Designing a nanobody against a bacterial ABM domain

The target is a bacterial ABM domain-containing protein, with this sequence: MSNPLNEVAYCVEYFYAKPGFRDQLVQSLLKLVEPTRAEPGCLQYDLLQDQKDENLIILLVKFKNIELMNKHEHQAFVKAFAENEMKKYCEKLIWNDALGISK

The starting design is a nanobody (VHH): EVQLVESGGGLVQAGDSLRLSCTASGRIHPAAPMAWFRQAPGKEREFVSVIVSLIGITDYADSVRGRFSISADSAKNTVYLQMNSLKPEDTAVYYCAVASSFDRALLRRRELYDHWGQGTQVTVSS

Predicted complex (target, then binder):
Amino acid sequence: MSNPLNEVAYCVEYFYAKPGFRDQLVQSLLKLVEPTRAEPGCLQYDLLQDQKDENLIILLVKFKNIELMNKHEHQAFVKAFAENEMKKYCEKLIWNDALGISK
Amino acid sequence: EVQLVESGGGLVQAGDSLRLSCTASGRIHPAAPMAWFRQAPGKEREFVSVIVSLIGITDYADSVRGRFSISADSAKNTVYLQMNSLKPEDTAVYYCAVASSFDRALLRRRELYDHWGQGTQVTVSS
């Protein structure tokens, strides 16, 4: 029926900061927010603090389709974050790619 | 669902080189670790090498360090293992694997990886 490549792409990401590096991780992730929201394909990019685990930061990601999400993920500013800051401040990253089932 | 297909195995002489390829179908998160493991007859599957392309991490088992090189072509969803200076002890079925999460402490552990290829045989005769 529909081509999965044309469906809205959802991803929920769970960043676990290395102990003592929560603030640095948050500041690093915040730098991604404005540039990402300015991308034409970006429908949602929200950074959230878990209320129980201070070292857990949640990122809600929604793009018009998977191609645009992949393109975002290969941008120079995202790669710079991953190589320079995620490597230093993040212990673990868990993600869930998801399908939309509500309107 | 992710599916992995390995290729490039074969029968070679000690000292030769081989290049293994692993192509993934479907979406691979850019932080997903992609690894090679191998299993010799009668032995447990053991870690060979891993790449986490987005983060710029590569790692190797001590037994292959300096001889094997892992690389990726994200445009093709493909990971390569260049195997130089092959020895009879490298004889094994080589498996490609991908993880659904990144955990720096677990990159060498087979338990991190939840999608596996069928394996490709590498045989090194003396």

Residues are numbered sequentially along each chain, without an antibody numbering scheme. All structures and effects on binding are computed, coming from a prediction model's assessment of the interface rather than from measurement.

In CDR1, R27 forms salt bridges with target E73 and D97, hydrogen-bonds to N70 and lies against I66. H29 hydrogen-bonds to target E13 and, like A32, rests on W95, while P30 meets E73. In CDR2, L54 and I55 cover the target's helical residues K79, A82, M86 and K87. CDR3 runs along a target strand at K92, L93 and I94, with the F102 backbone bonded to that of L93. Each mutant is compared with the parent, the best design so far.

1. R27Y+P30N ranks worse. In CDR1, Y27 still reaches target I66, E73 and D97 but loses the salt bridges and the N70 hydrogen bond. New hydrogen bonds from Y27 and N30 to E73 may be poor compensation for a positive charge between acidic residues.

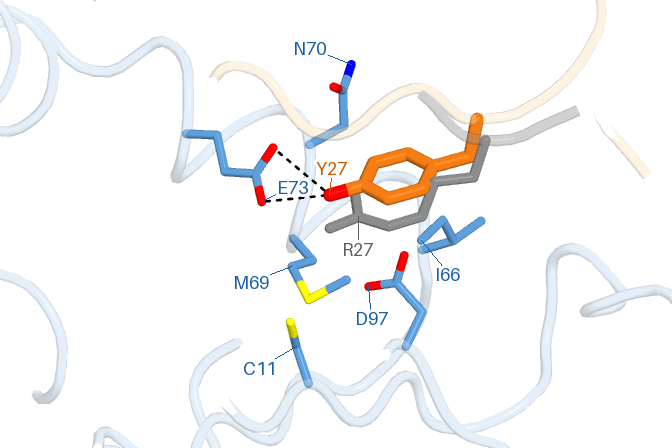
R27Y near target N70, E73 and D97, with the old side chain gray, the new one orange and target residues blue. Each close-up shows one of several predicted models, with close polar atoms joined by dashes; the text counts only contacts that most of the models share.

2. R27L+F102L leaves predicted affinity about the same. L27 keeps only the contact with target I66. In CDR3, L102 retains the backbone bond to target L93 without phenylalanine's packing. So much lost contact might be expected to cost something, and the contacts do not explain why it does not.

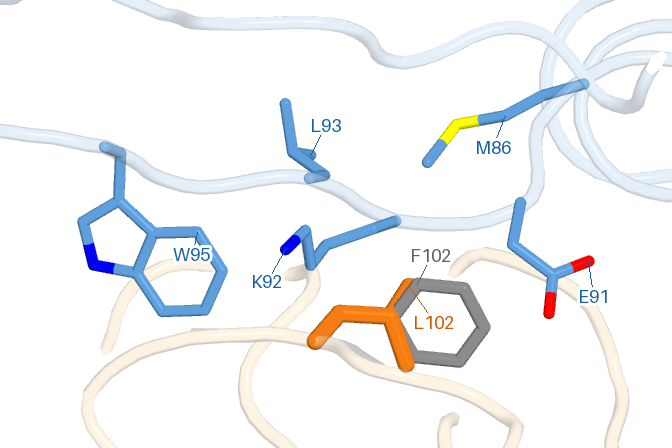
F102L beside target K92 and L93.

3. H29Y+D103E ranks level with the parent. Y29 preserves the hydrogen bond to target E13, and its larger ring reaches L93 as well as W95. E103 lies against target K92, as aspartate did. Both changes conserve the original chemistry, which may be why they are tolerated.

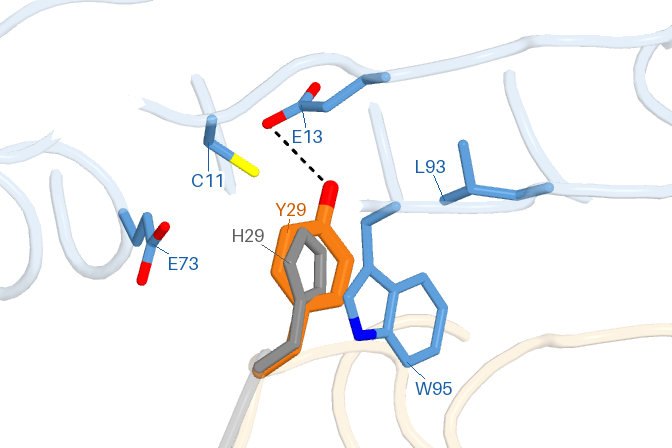
H29Y among target E13, L93 and W95.

4. With G56R+F102W, the modelled interaction holds steady. Where glycine only grazed target K87, R56 in CDR2 forms a salt bridge with E83. W102 extends its packing to target M86, C90 and E91. More contact does not automatically bring a better rank.

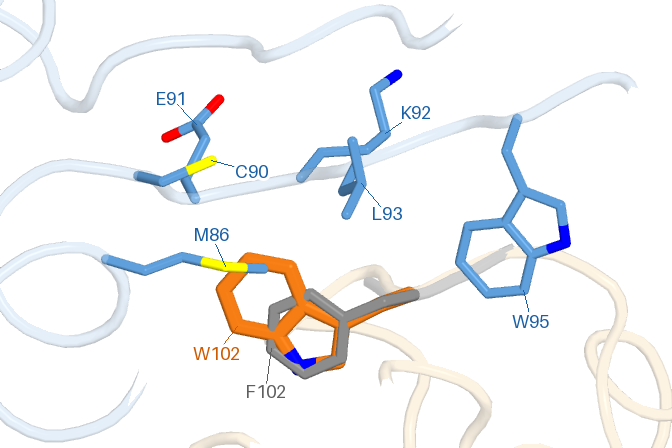
F102W with target M86 and C90 through L93.

5. A99L+F102M makes no appreciable difference to the ranking. L99 in CDR3 only brushes target W95, as alanine did. M102 rests on target K92 and keeps the L93 backbone bond, which needs no particular side chain.

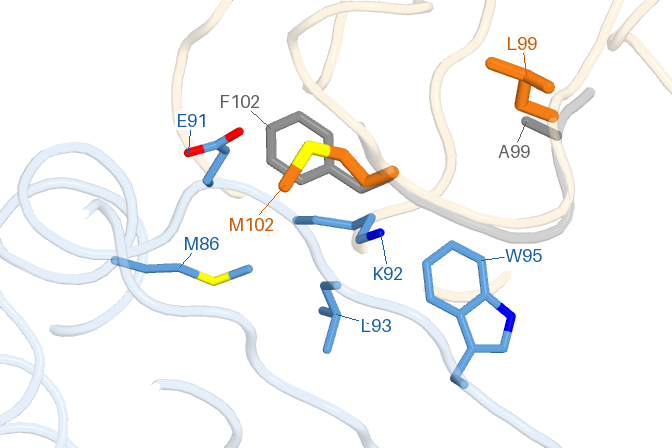
F102M and A99L near target K92, L93 and W95.

6. Predicted affinity decreases with R27K+P33L. K27 keeps both salt bridges and meets target M69, but loses the N70 hydrogen bond. L33 gives up proline's faint contact with target W95. Elsewhere, binder A31 gains target M86 and binder L54 leaves A82, so removing the rigid proline may have shifted the loops.

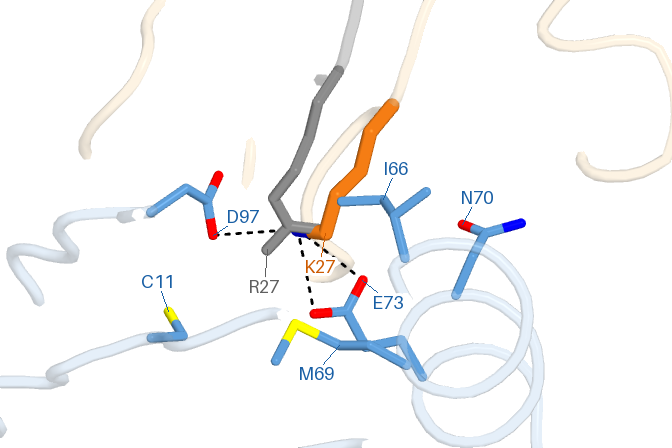
R27K near target M69, N70, E73 and D97.

7. I55K+A99T ranks far worse. I55 had packed against target M86 and K87, and A99 had skimmed W95. The mutant cannot be placed reliably, so its contacts are unknown. A lysine beside target K87 could be repelled, but T99 may also be responsible.

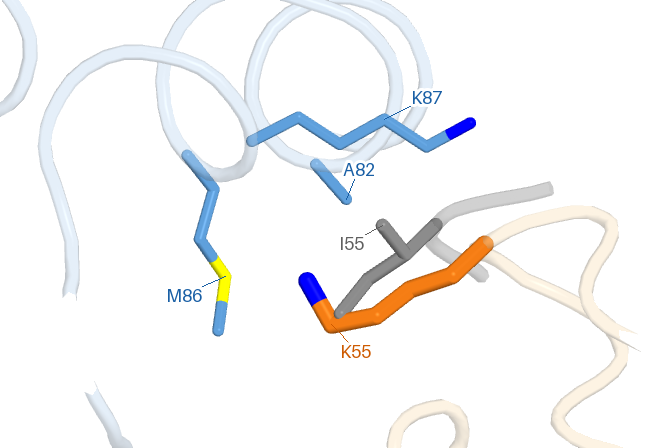
I55K with target A82, M86 and K87.

8. G56S+F102L strengthens the modelled interaction and becomes the parent. S56 adds a hydrogen bond to target E83, which glycine has no side chain to make, and L102 keeps the L93 backbone bond. F102L brought no gain in mutant 2, but its partner change differed, so the credit cannot be divided.

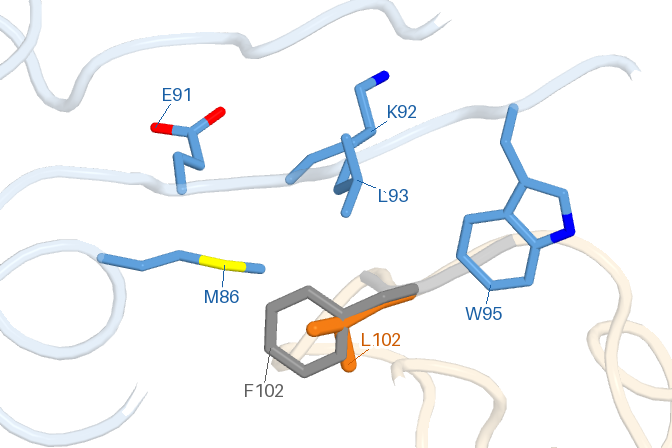
F102L alongside target M86, K92 and L93.

9. L54V+R104D ranks about the same as this new parent. V54 contacts target A82, as leucine does. In CDR3, D104 removes a positive charge near target K18, but also loses arginine's hydrogen bond to the K87 backbone and only grazes E91. These effects may cancel.

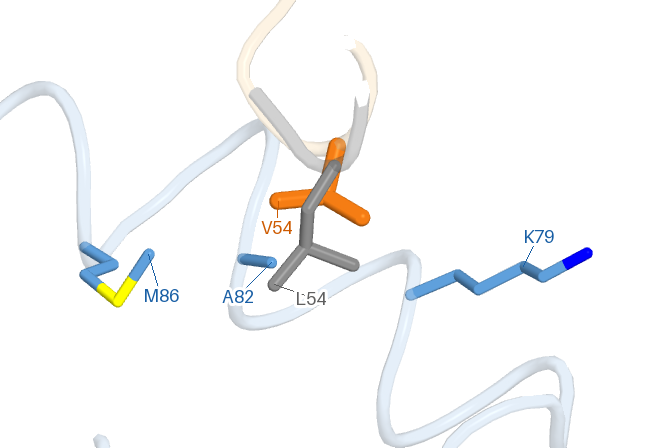
L54V near target K79, A82 and M86.

10. The modelled interaction gets weaker with A32L+L54I. L32 still rests on target W95 and I54 on A82, so the contacts offer no clear explanation. Leucine may be too bulky for the space alanine occupied.

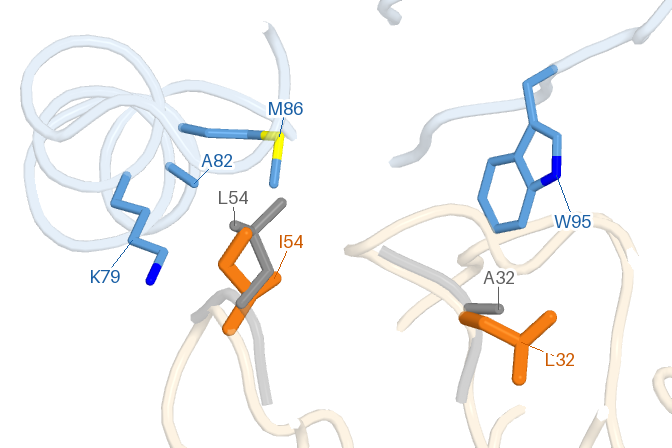
L54I and A32L with target A82, M86 and W95.

11. A99S+D103L lowers predicted affinity. S99 remains at the margin of target W95, and L103 still lies against K92. The partners are unchanged, but an acidic side chain plausibly suits that lysine better than a hydrophobic one.

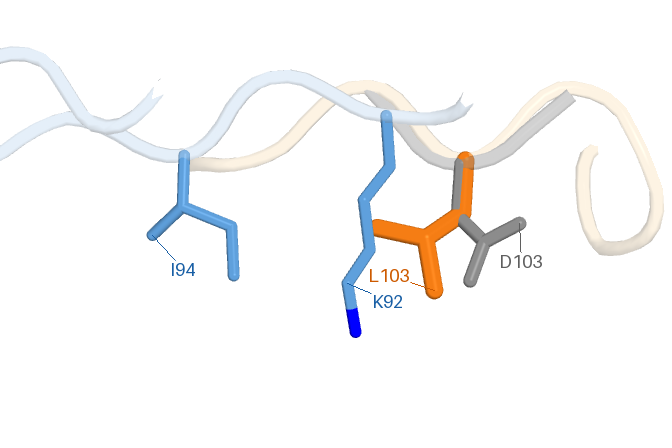
D103L beside target K92 and I94.

12. For S100A+R104L, the ranking is essentially unchanged. Position 100 in CDR3 hardly meets target W95 either way. L104 removes the charge near target K18 and trades the bond to the K87 backbone for a backbone-to-backbone bond with E91. Binder I57 also settles against K87.

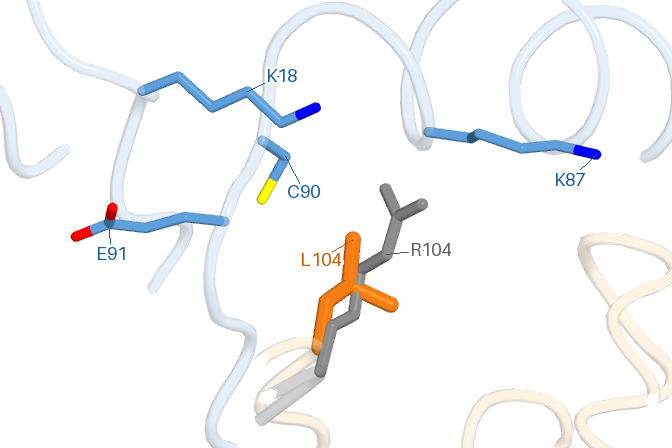
R104L with target K18, K87 and E91.

13. A31W+I55N ranks below the parent. A31 in CDR1 contacted target W95, and W31 also reaches F81, A82, M86 and L93. N55 keeps isoleucine's contacts with target A82 and K87 but is more polar. Binder R27 loses its packing on D97 and binder R104 its bond to K87, suggesting that the large ring may displace the nanobody.

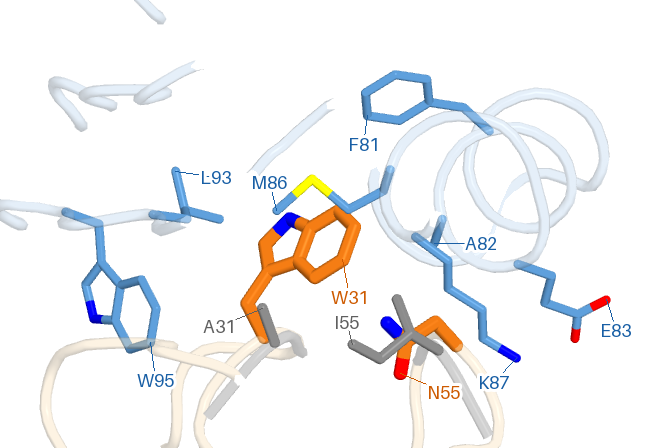
A31W and I55N near target F81, A82, M86 and W95.

14. Predicted affinity increases with L54S+R104F, and both changes are carried forward. S54 pulls back to a light touch on target A82 and E83. F104 removes the charge near target K18, bonds to the E91 backbone and packs against K87, C90 and E91. Binder I57 gains contact with K87, while I55 loses its backbone bond there. Leucine at 104 lacked this packing, so the ring is a plausible contributor, though it is not tested alone.

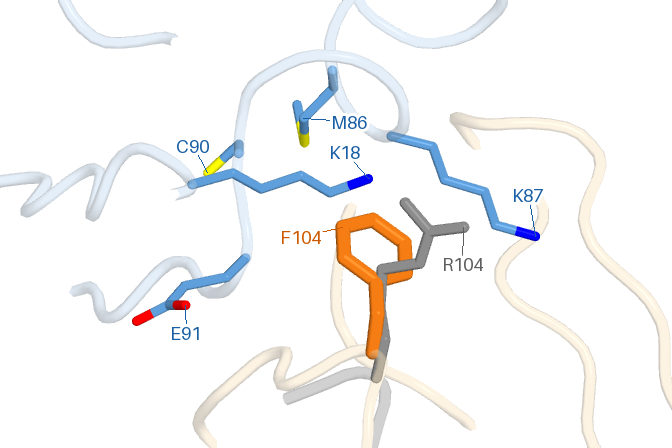
R104F among target K87, C90 and E91.

15. L102V+D103L makes the modelled interaction much weaker. V102 keeps the backbone bond and packs on target L93, while L103 stays against K92. The contacts do not account for so large a drop. D103L also features in mutant 11, which casts suspicion on losing the acid, although valine may contribute.

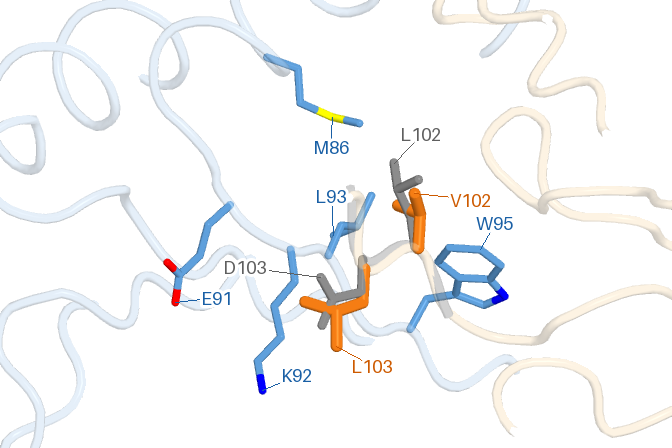
L102V and D103L along target K92 and L93.

16. S54F+I55V ranks better and takes over as the parent. Where serine made little contact, F54 covers target V78, A82 and M86. The shorter V55 keeps A82 and gives up M86. An aromatic ring suits this hydrophobic helical patch, and valine may leave it room.

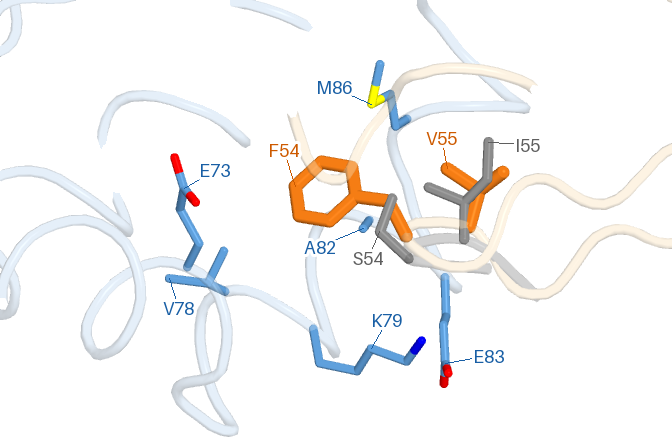
S54F and I55V with target V78, A82 and M86.

17. With R27S+F104L, predicted affinity falls. S27 holds none of arginine's contacts. L104 keeps the backbone bond to target E91 but loses the ring's packing on K87, C90 and E91, and binder S56 no longer packs on E83. Losses at either end of the interface could explain the result.

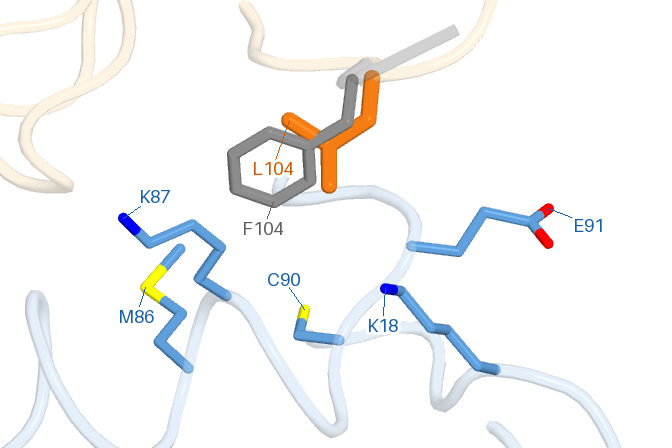
F104L near target K87, C90 and E91.

18. S56R+S101E neither strengthens nor weakens the modelled interaction appreciably. R56 replaces serine's hydrogen bond to target E83 with a salt bridge, and E101 in CDR3 rests on target I94 as serine did. Either polar partner seems acceptable to E83.

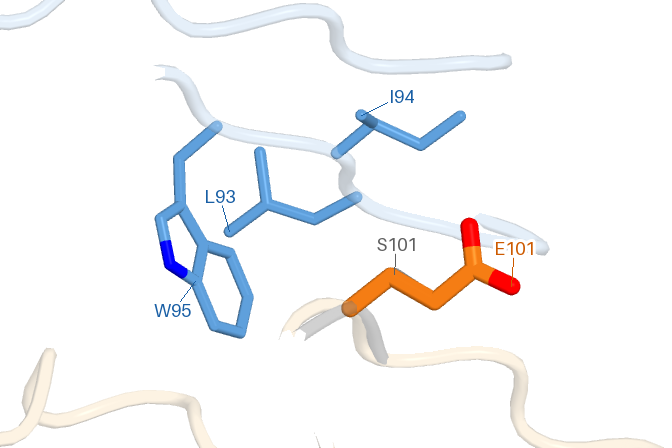
S101E beside target L93, I94 and W95.

19. R27D+F104R ranks worse. D27 loses the salt bridges and only skims target I66 and N70, bringing a negative charge to an acidic region. R104 bonds to the backbones of target K87, C90 and E91, but returns a positive charge near K18. Binder S56 gains a backbone bond to K87, yet the unfavorable charges probably outweigh these bonds.

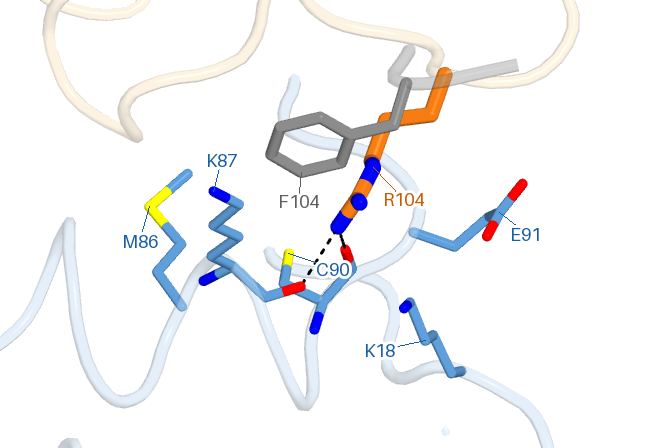
F104R with target K18, K87, C90 and E91.

The best design is mutant 16, which carries L54F+I55V+G56S+F102L+R104F. It ranks far better than the start, and its interface is predicted with confidence. Its sequence is: EVQLVESGGGLVQAGDSLRLSCTASGRIHPAAPMAWFRQAPGKEREFVSVIVSFVSITDYADSVRGRFSISADSAKNTVYLQMNSLKPEDTAVYYCAVASSLDFALLRRRELYDHWGQGTQVTVSS

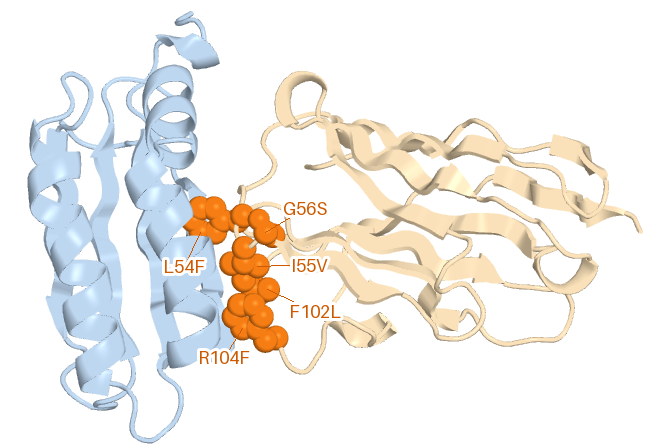
The whole final complex, with the target pale blue, the binder pale orange and side chains that differ from the start as orange spheres.

In CDR1, the predictions favor arginine at 27, bridging target E73 and D97 and bonding to N70, although leucine is tolerated in one pairing. They accept histidine or tyrosine at 29 for target E13, and favor small residues at 31 and 32 against W95. In CDR2, they favor an aromatic ring at 54 over target V78, A82 and M86, a compact hydrophobic residue at 55, and a hydrogen-bond donor at 56 for E83.

In CDR3, the predictions favor backbone pairing with target L93 and E91, with leucine sufficient at 102, an acid at 103 beside K92, and phenylalanine at 104. They argue against a negative charge at 27, a positive one at 104, lysine or asparagine at 55, leucine at 103, and bulk at 31 or 32. Because every mutant combines changes, these preferences for single positions remain inferences.